# Interface edits in a minibinder against a Saccharopolyspora biotin carboxyl carrier protein

Target, the biotin carboxyl carrier protein of Saccharopolyspora acetyl-CoA carboxylase: MSTVEAHVPGVFYRRPSPDAAPFIEAGSVVEAGQTIALIEIMKTFNEVKADKSCRVSKILLDDGDEVDVGQTMFEVDEP

Starting minibinder, 68 residues: SYEIERLVKELRRVAGDDGEEAFKLIVEIVIKQIRKGVPERYIVEFIRNMIKKMRKEKREREARRRHQ

Predicted structure:
Amino acid sequence: MSTVEAHVPGVFYRRPSPDAAPFIEAGSVVEAGQTIALIEIMKTFNEVKADKSCRVSKILLDDGDEVDVGQTMFEVDEP
Amino acid sequence: SYEIERLVKELRRVAGDDGEEAFKLIVEIVIKQIRKGVPERYIVEFIRNMIKKMRKEKREREARRRHQ
């Protein structure tokens, strides 16, 4: 089990816009470079990307939750 | 690092007196990023995005003053 931590503080979003489907769900297999969330800070959206191929086993935050630098957002394991 | 220092200096210049509060907040975030071991590429990207945003806002304010 590994984790994905926030690189900026701000407001976490699971989806690219309020009307869109989430980038991923728990159980999703993702590839390196794939966007899995957004963090909004100072009206700027920052993409959260998988740094390697993995399976997202748990999503620890929901849309609108505040997140700080270094806070775990996802648990991941081998795909 | 030299890249982060260069970008922080540019951020200060772009922020000017009007943007002192935003500049200080951004620097506090960068310090925390460094302390938490955030990879440099993410810190650089963050500062660059903030500089772009400040430049855009200053251009928009300047344009409004010229038309008032």

The site comprised target loop residues H7, V8, P9, M42, K43, D68 and V69 and strand residues I41 and T44, a largely nonpolar patch with some polar and charged groups. The binder met it with helices 2 and 3 and the loop between them. All structures and binding effects described here were computed, not measured. Each step edited the current lead, initially the starting design.

## 1. K32Y

Given K32Y, the model expected greatly diminished binding. K32, on binder helix 2, had formed a salt bridge with target D68 and rested against target V69. The variant had no reliable pose, perhaps because a rigid ring fitted poorly where a flexible chain had lain.

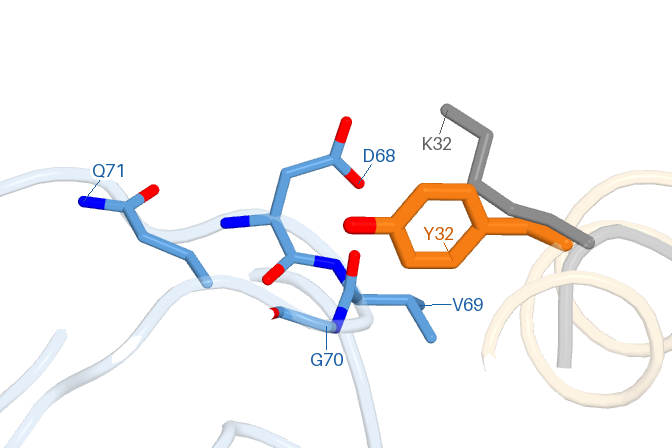
K32Y overlaid on the lead's pose, with the old side chain gray, the new one orange and target residues, including D68 and V69, blue. Dashes in these pictures mark polar contacts in a single prediction; the text goes by what most predictions agree on, which may be fewer bonds.

## 2. V38L

Taken on its own, V38L appeared to disfavor predicted binding. The binder's loop valine had touched target H7, and leucine reached target V69 as well. The added contact did not explain the decline.

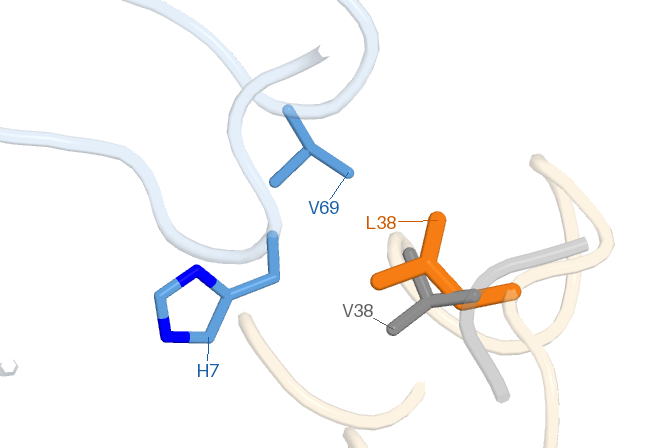
V38L beside target H7 and V69.

## 3. I26V+I29Y+K36Q

With I26V+I29Y+K36Q, computed binding came out far weaker than for the current lead. Along helix 2, I26 had contacted target M42, I29 target P9 and I41, and K36 target V69. No dependable complex emerged, and the three effects could not be separated.

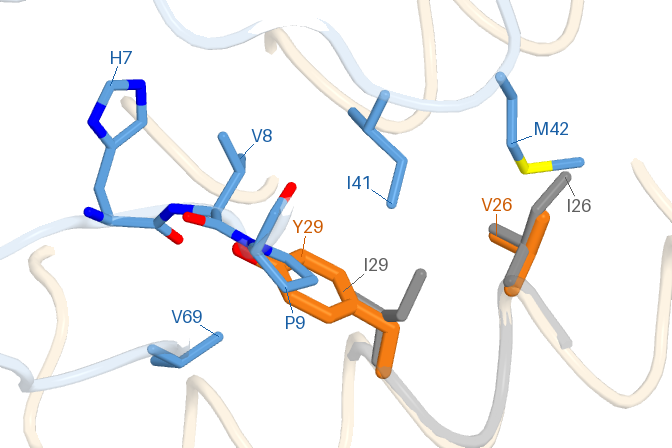
I29Y and I26V overlaid on the lead's pose, near target P9, I41 and M42.

## 4. Y42H

The modelled complex bearing Y42H was likely much looser than the current lead's. Y42, on binder helix 3, had lain against target H7. The variant could not be placed with confidence, and that contact alone did not show why histidine fared so poorly.

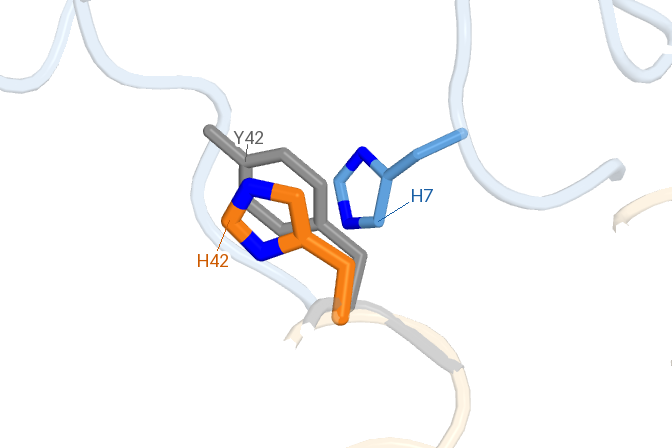
Y42H overlaid on the lead's pose, beside target H7.

## 5. Q33E

Given Q33E, binding was expected to fall sharply. Q33, on binder helix 2, had hydrogen-bonded to the backbone of target H7 and touched target V69. Glutamate is similar in size but charged and lacks the amide donor, which may explain why no convincing pose remained.

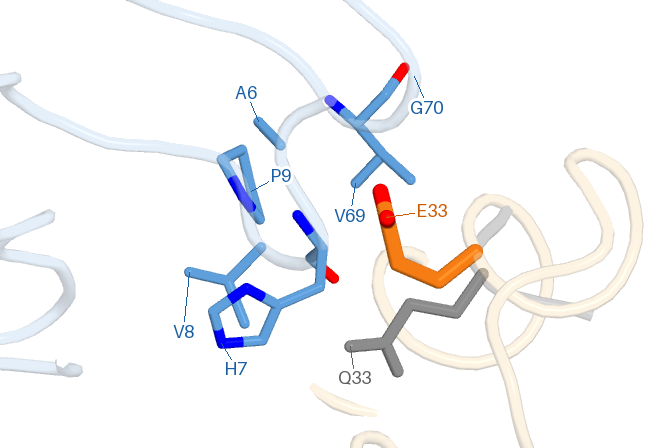
Q33E overlaid on the lead's pose, near target H7 and V69.

## 6. F46L

By itself, F46L appeared to disfavor modelled binding strongly. F46, on binder helix 3, had covered target V8. The variant's placement was uncertain, suggesting that a smaller hydrophobic side chain could not substitute for the ring.

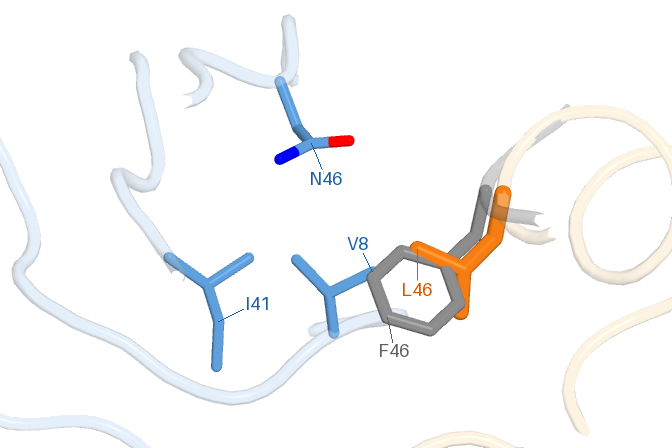
F46L overlaid on the lead's pose, near target V8, I41 and N46.

## 7. Q33Y

With Q33Y, predicted binding came out much weaker than for the current lead. No trustworthy pose was found. Tyrosine can donate a hydrogen bond, but probably not from where glutamine had reached the backbone of target H7.

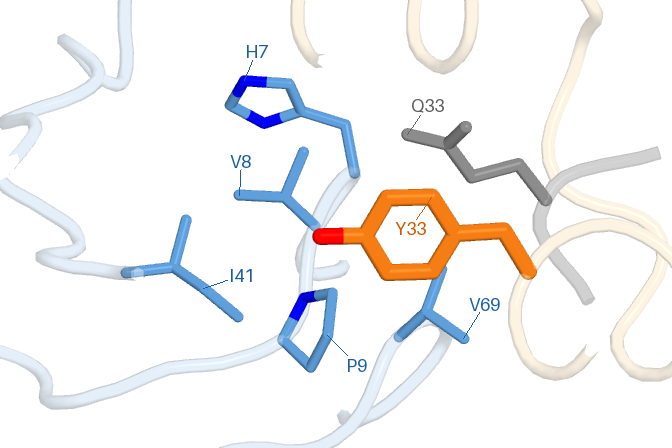
Q33Y among target H7, V8, P9 and V69.

## 8. K32M

The complex bearing K32M was predicted to be tighter, and this variant became the current lead. Methionine gave up the salt bridge to target D68 but stayed against target V69. The charge pair was thus apparently dispensable, and a flexible nonpolar chain may have suited the valine better than either lysine or a bulky tyrosine.

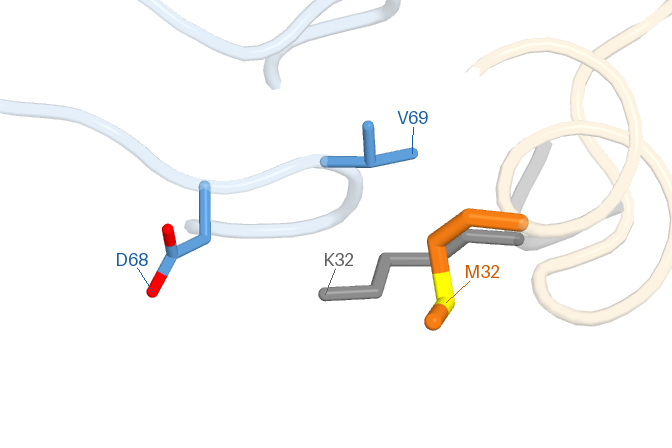
K32M beside target D68 and V69.

## 9. Y42K

Given Y42K, the model expected improved binding, and the edit joined K32M in the current lead. After step 8, Y42 had touched target H7 and hydrogen-bonded to target D51. Lysine kept the H7 contact and formed a salt bridge with D51, plausibly through a reach and charge that histidine had lacked.

Elsewhere on helix 3, binder E45 gained a salt bridge with target K49, and binder N49 gained hydrogen bonds to target N46 and the backbone of target F45. Binder K53 ceased packing against target K43.

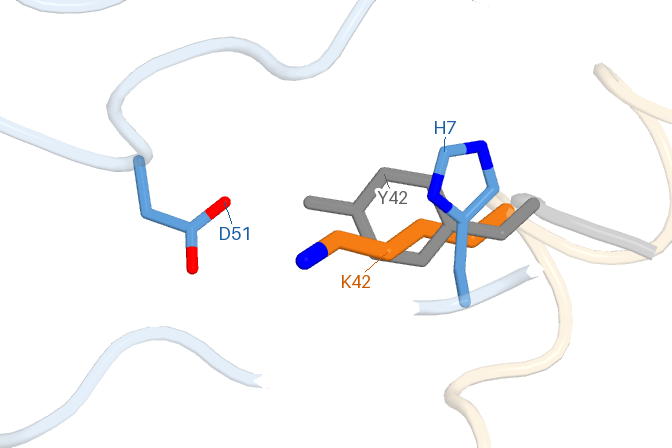
Y42K beside target H7 and D51.

## 10. Q33R

In isolation, Q33R appeared highly unfavorable to computed binding. Glutamine had still bonded to the backbone of target H7, whereas the arginine variant had no credible pose. Acidic, aromatic and basic replacements had all fared badly, suggesting a need for a neutral amide of this length.

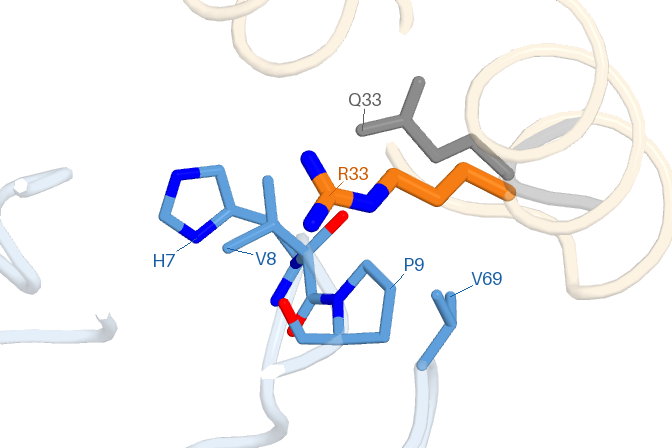
Q33R overlaid on the lead's pose, near target H7 and V69.

## 11. I26W+E45Q+F46I

With I26W+E45Q+F46I, modelled binding came out far below the current lead's. The edits enlarged a side chain against target M42, neutralized the partner of target K49 and removed the ring over target V8. Any of these might have left the pose unresolved.

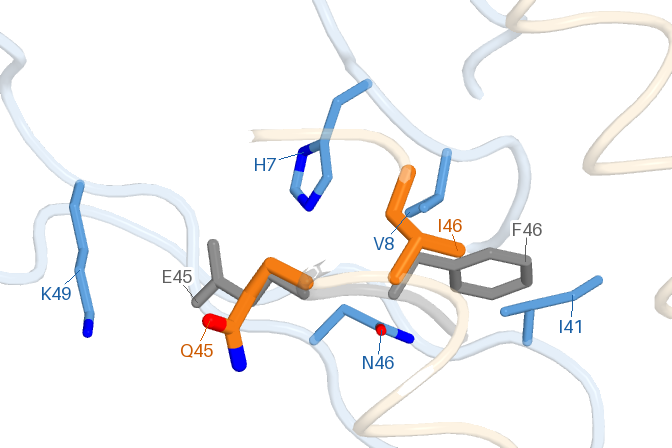
F46I and E45Q overlaid on the lead's pose, near target V8 and K49.

## 12. F46K

The computed complex bearing F46K was likely far looser than the current lead's. No reliable arrangement was found. Replacing the ring with lysine would put a charge against nonpolar target V8, probably at a high cost in lost hydration.

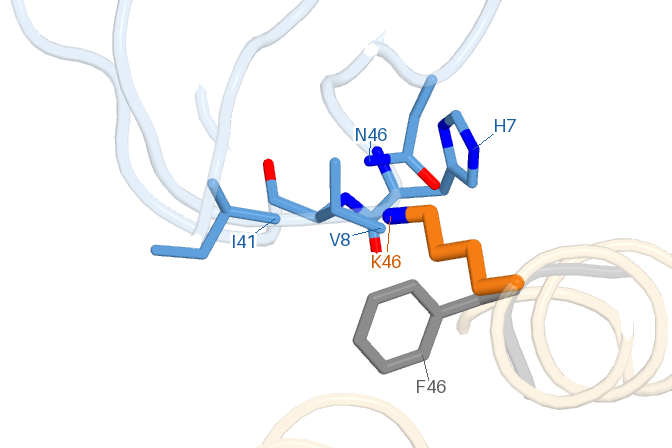
F46K overlaid on the lead's pose, near target V8, I41 and N46.

## 13. I29Y

Given I29Y alone, the model expected severely diminished binding. Isoleucine had sat against target P9, and the variant could not be positioned reliably. Tyrosine was probably too large for this space, which may also have contributed in step 3.

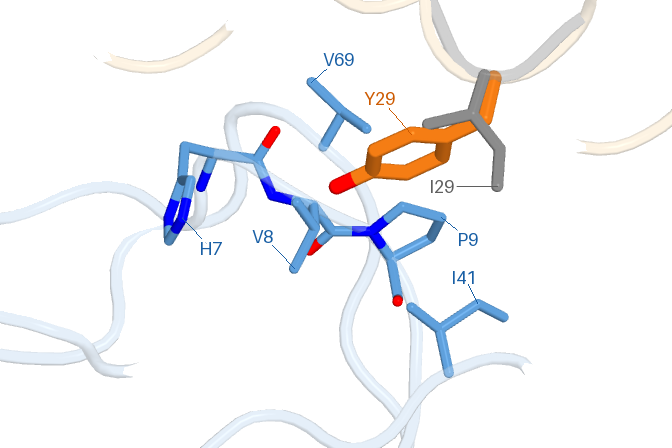
I29Y overlaid on the lead's pose, near target P9 and I41.

## 14. L25P+K36M+V38Y

Taken together, L25P+K36M+V38Y appeared to disfavor predicted binding heavily. The original residues had contacted target M42, V69 and H7, respectively, and the variant lacked a well-defined pose. Proline may have distorted helix 2, although its effect was not isolated.

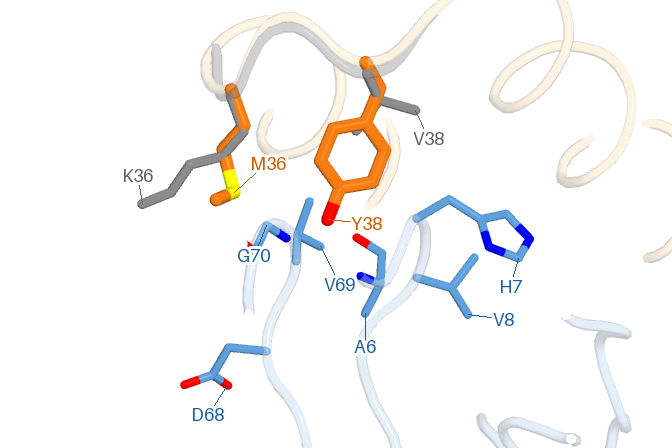
V38Y and K36M overlaid on the lead's pose, near target H7 and V69.

## 15. L25Y+I29T+K53M

With L25Y+I29T+K53M, computed binding came out weaker than for the current lead. Y25 kept target M42 and added target I41, which binder F46 also reached, while T29 still touched target P9. K53 had bonded to the backbone of target K43 and leaned on target T44, but M53 met target M42 instead.

Binder E45 and N49 lost their polar links to the target strand. These losses may have outweighed the new nonpolar contacts, though no single edit could be blamed.

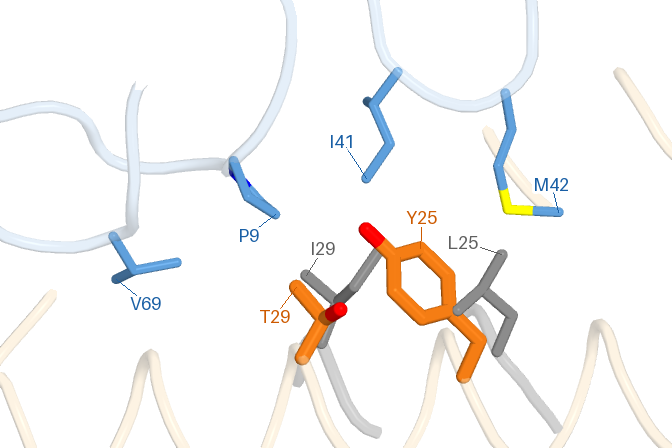
L25Y and I29T near target P9, I41 and M42.

## 16. L25W+I26L+E45T

The complex bearing L25W+I26L+E45T was predicted to be much looser than the current lead's. Binder L25 and I26 had both met target M42, and binder E45 had paired with target K49. Without a dependable pose, altered packing and lost charge could not be distinguished as causes.

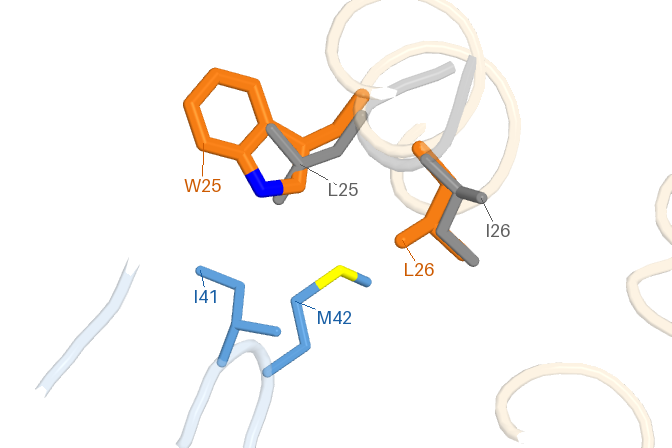
L25W and I26L overlaid on the lead's pose, near target I41 and M42.

## 17. A22P+I29L+F46Y

Given A22P+I29L+F46Y, binding was expected to drop steeply. Binder A22 had only grazed target M42, while I29 had met target P9 and F46 target V8. A proline in helix 2, shifted branching or a hydroxyl beside a nonpolar surface could each account for the uncertain pose.

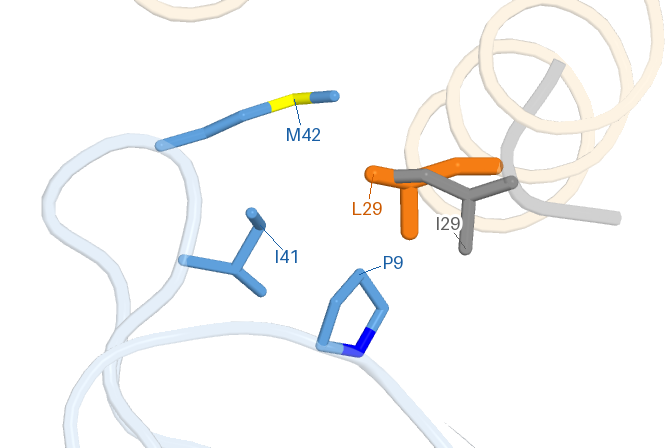
I29L near target P9, I41 and M42.

## 18. F23A+L25E+K53Q

As a group, F23A+L25E+K53Q appeared to favor predicted binding, and the variant became the current lead. Binder position 23 made no persistent target contact before or after. E25 stayed against target M42, presumably through its methylene groups, and Q53 kept target T44 while losing the bond to the backbone of target K43. These contacts did not explain the gain, and no edit could be credited alone.

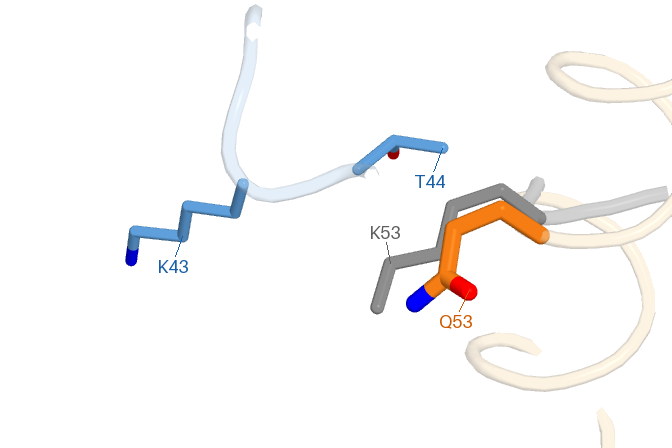
K53Q beside target K43 and T44.

## Final design and target preferences

The best design carried F23A+L25E+K32M+Y42K+K53Q and was predicted to bind far better than the start: SYEIERLVKELRRVAGDDGEEAAKEIVEIVIMQIRKGVPERKIVEFIRNMIKQMRKEKREREARRRHQ

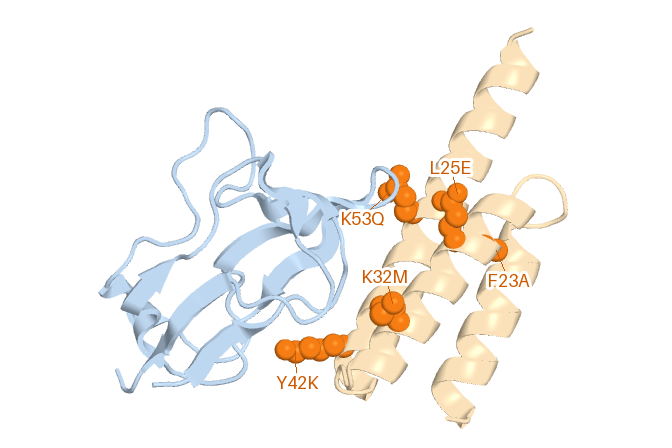
The final complex, with the target pale blue, the binder pale orange and side chains that differ from the start as orange spheres.

The predictions favored a closely fitted nonpolar center, with binder I29 against target P9 and I41 and the ring of binder F46 over target V8, together with the neutral amide of binder Q33 on the backbone of target H7. Around this center, they favored flexible, nonpolar M32 against target V69 and compact V38 against target H7. Binder E25, I26 and M50 met target M42, and binder Q53 met target T44, although their individual requirements were not isolated.

Along helix 3, the favored designs paired a long cationic side chain, binder K42, with target D51, which binder R41 also engaged in the final complex. They kept binder E45 opposite target K49, despite the like charge of nearby target E47, and binder N49 bonded to target N46 and the target F45 backbone.

The predictions argued against tyrosine at binder positions 29 and 32, leucine at 38, histidine at 42, and every tested replacement of Q33 or F46. Prolines in helix 2 and loss of the E45 charge also accompanied large predicted declines, but only in combination with other edits.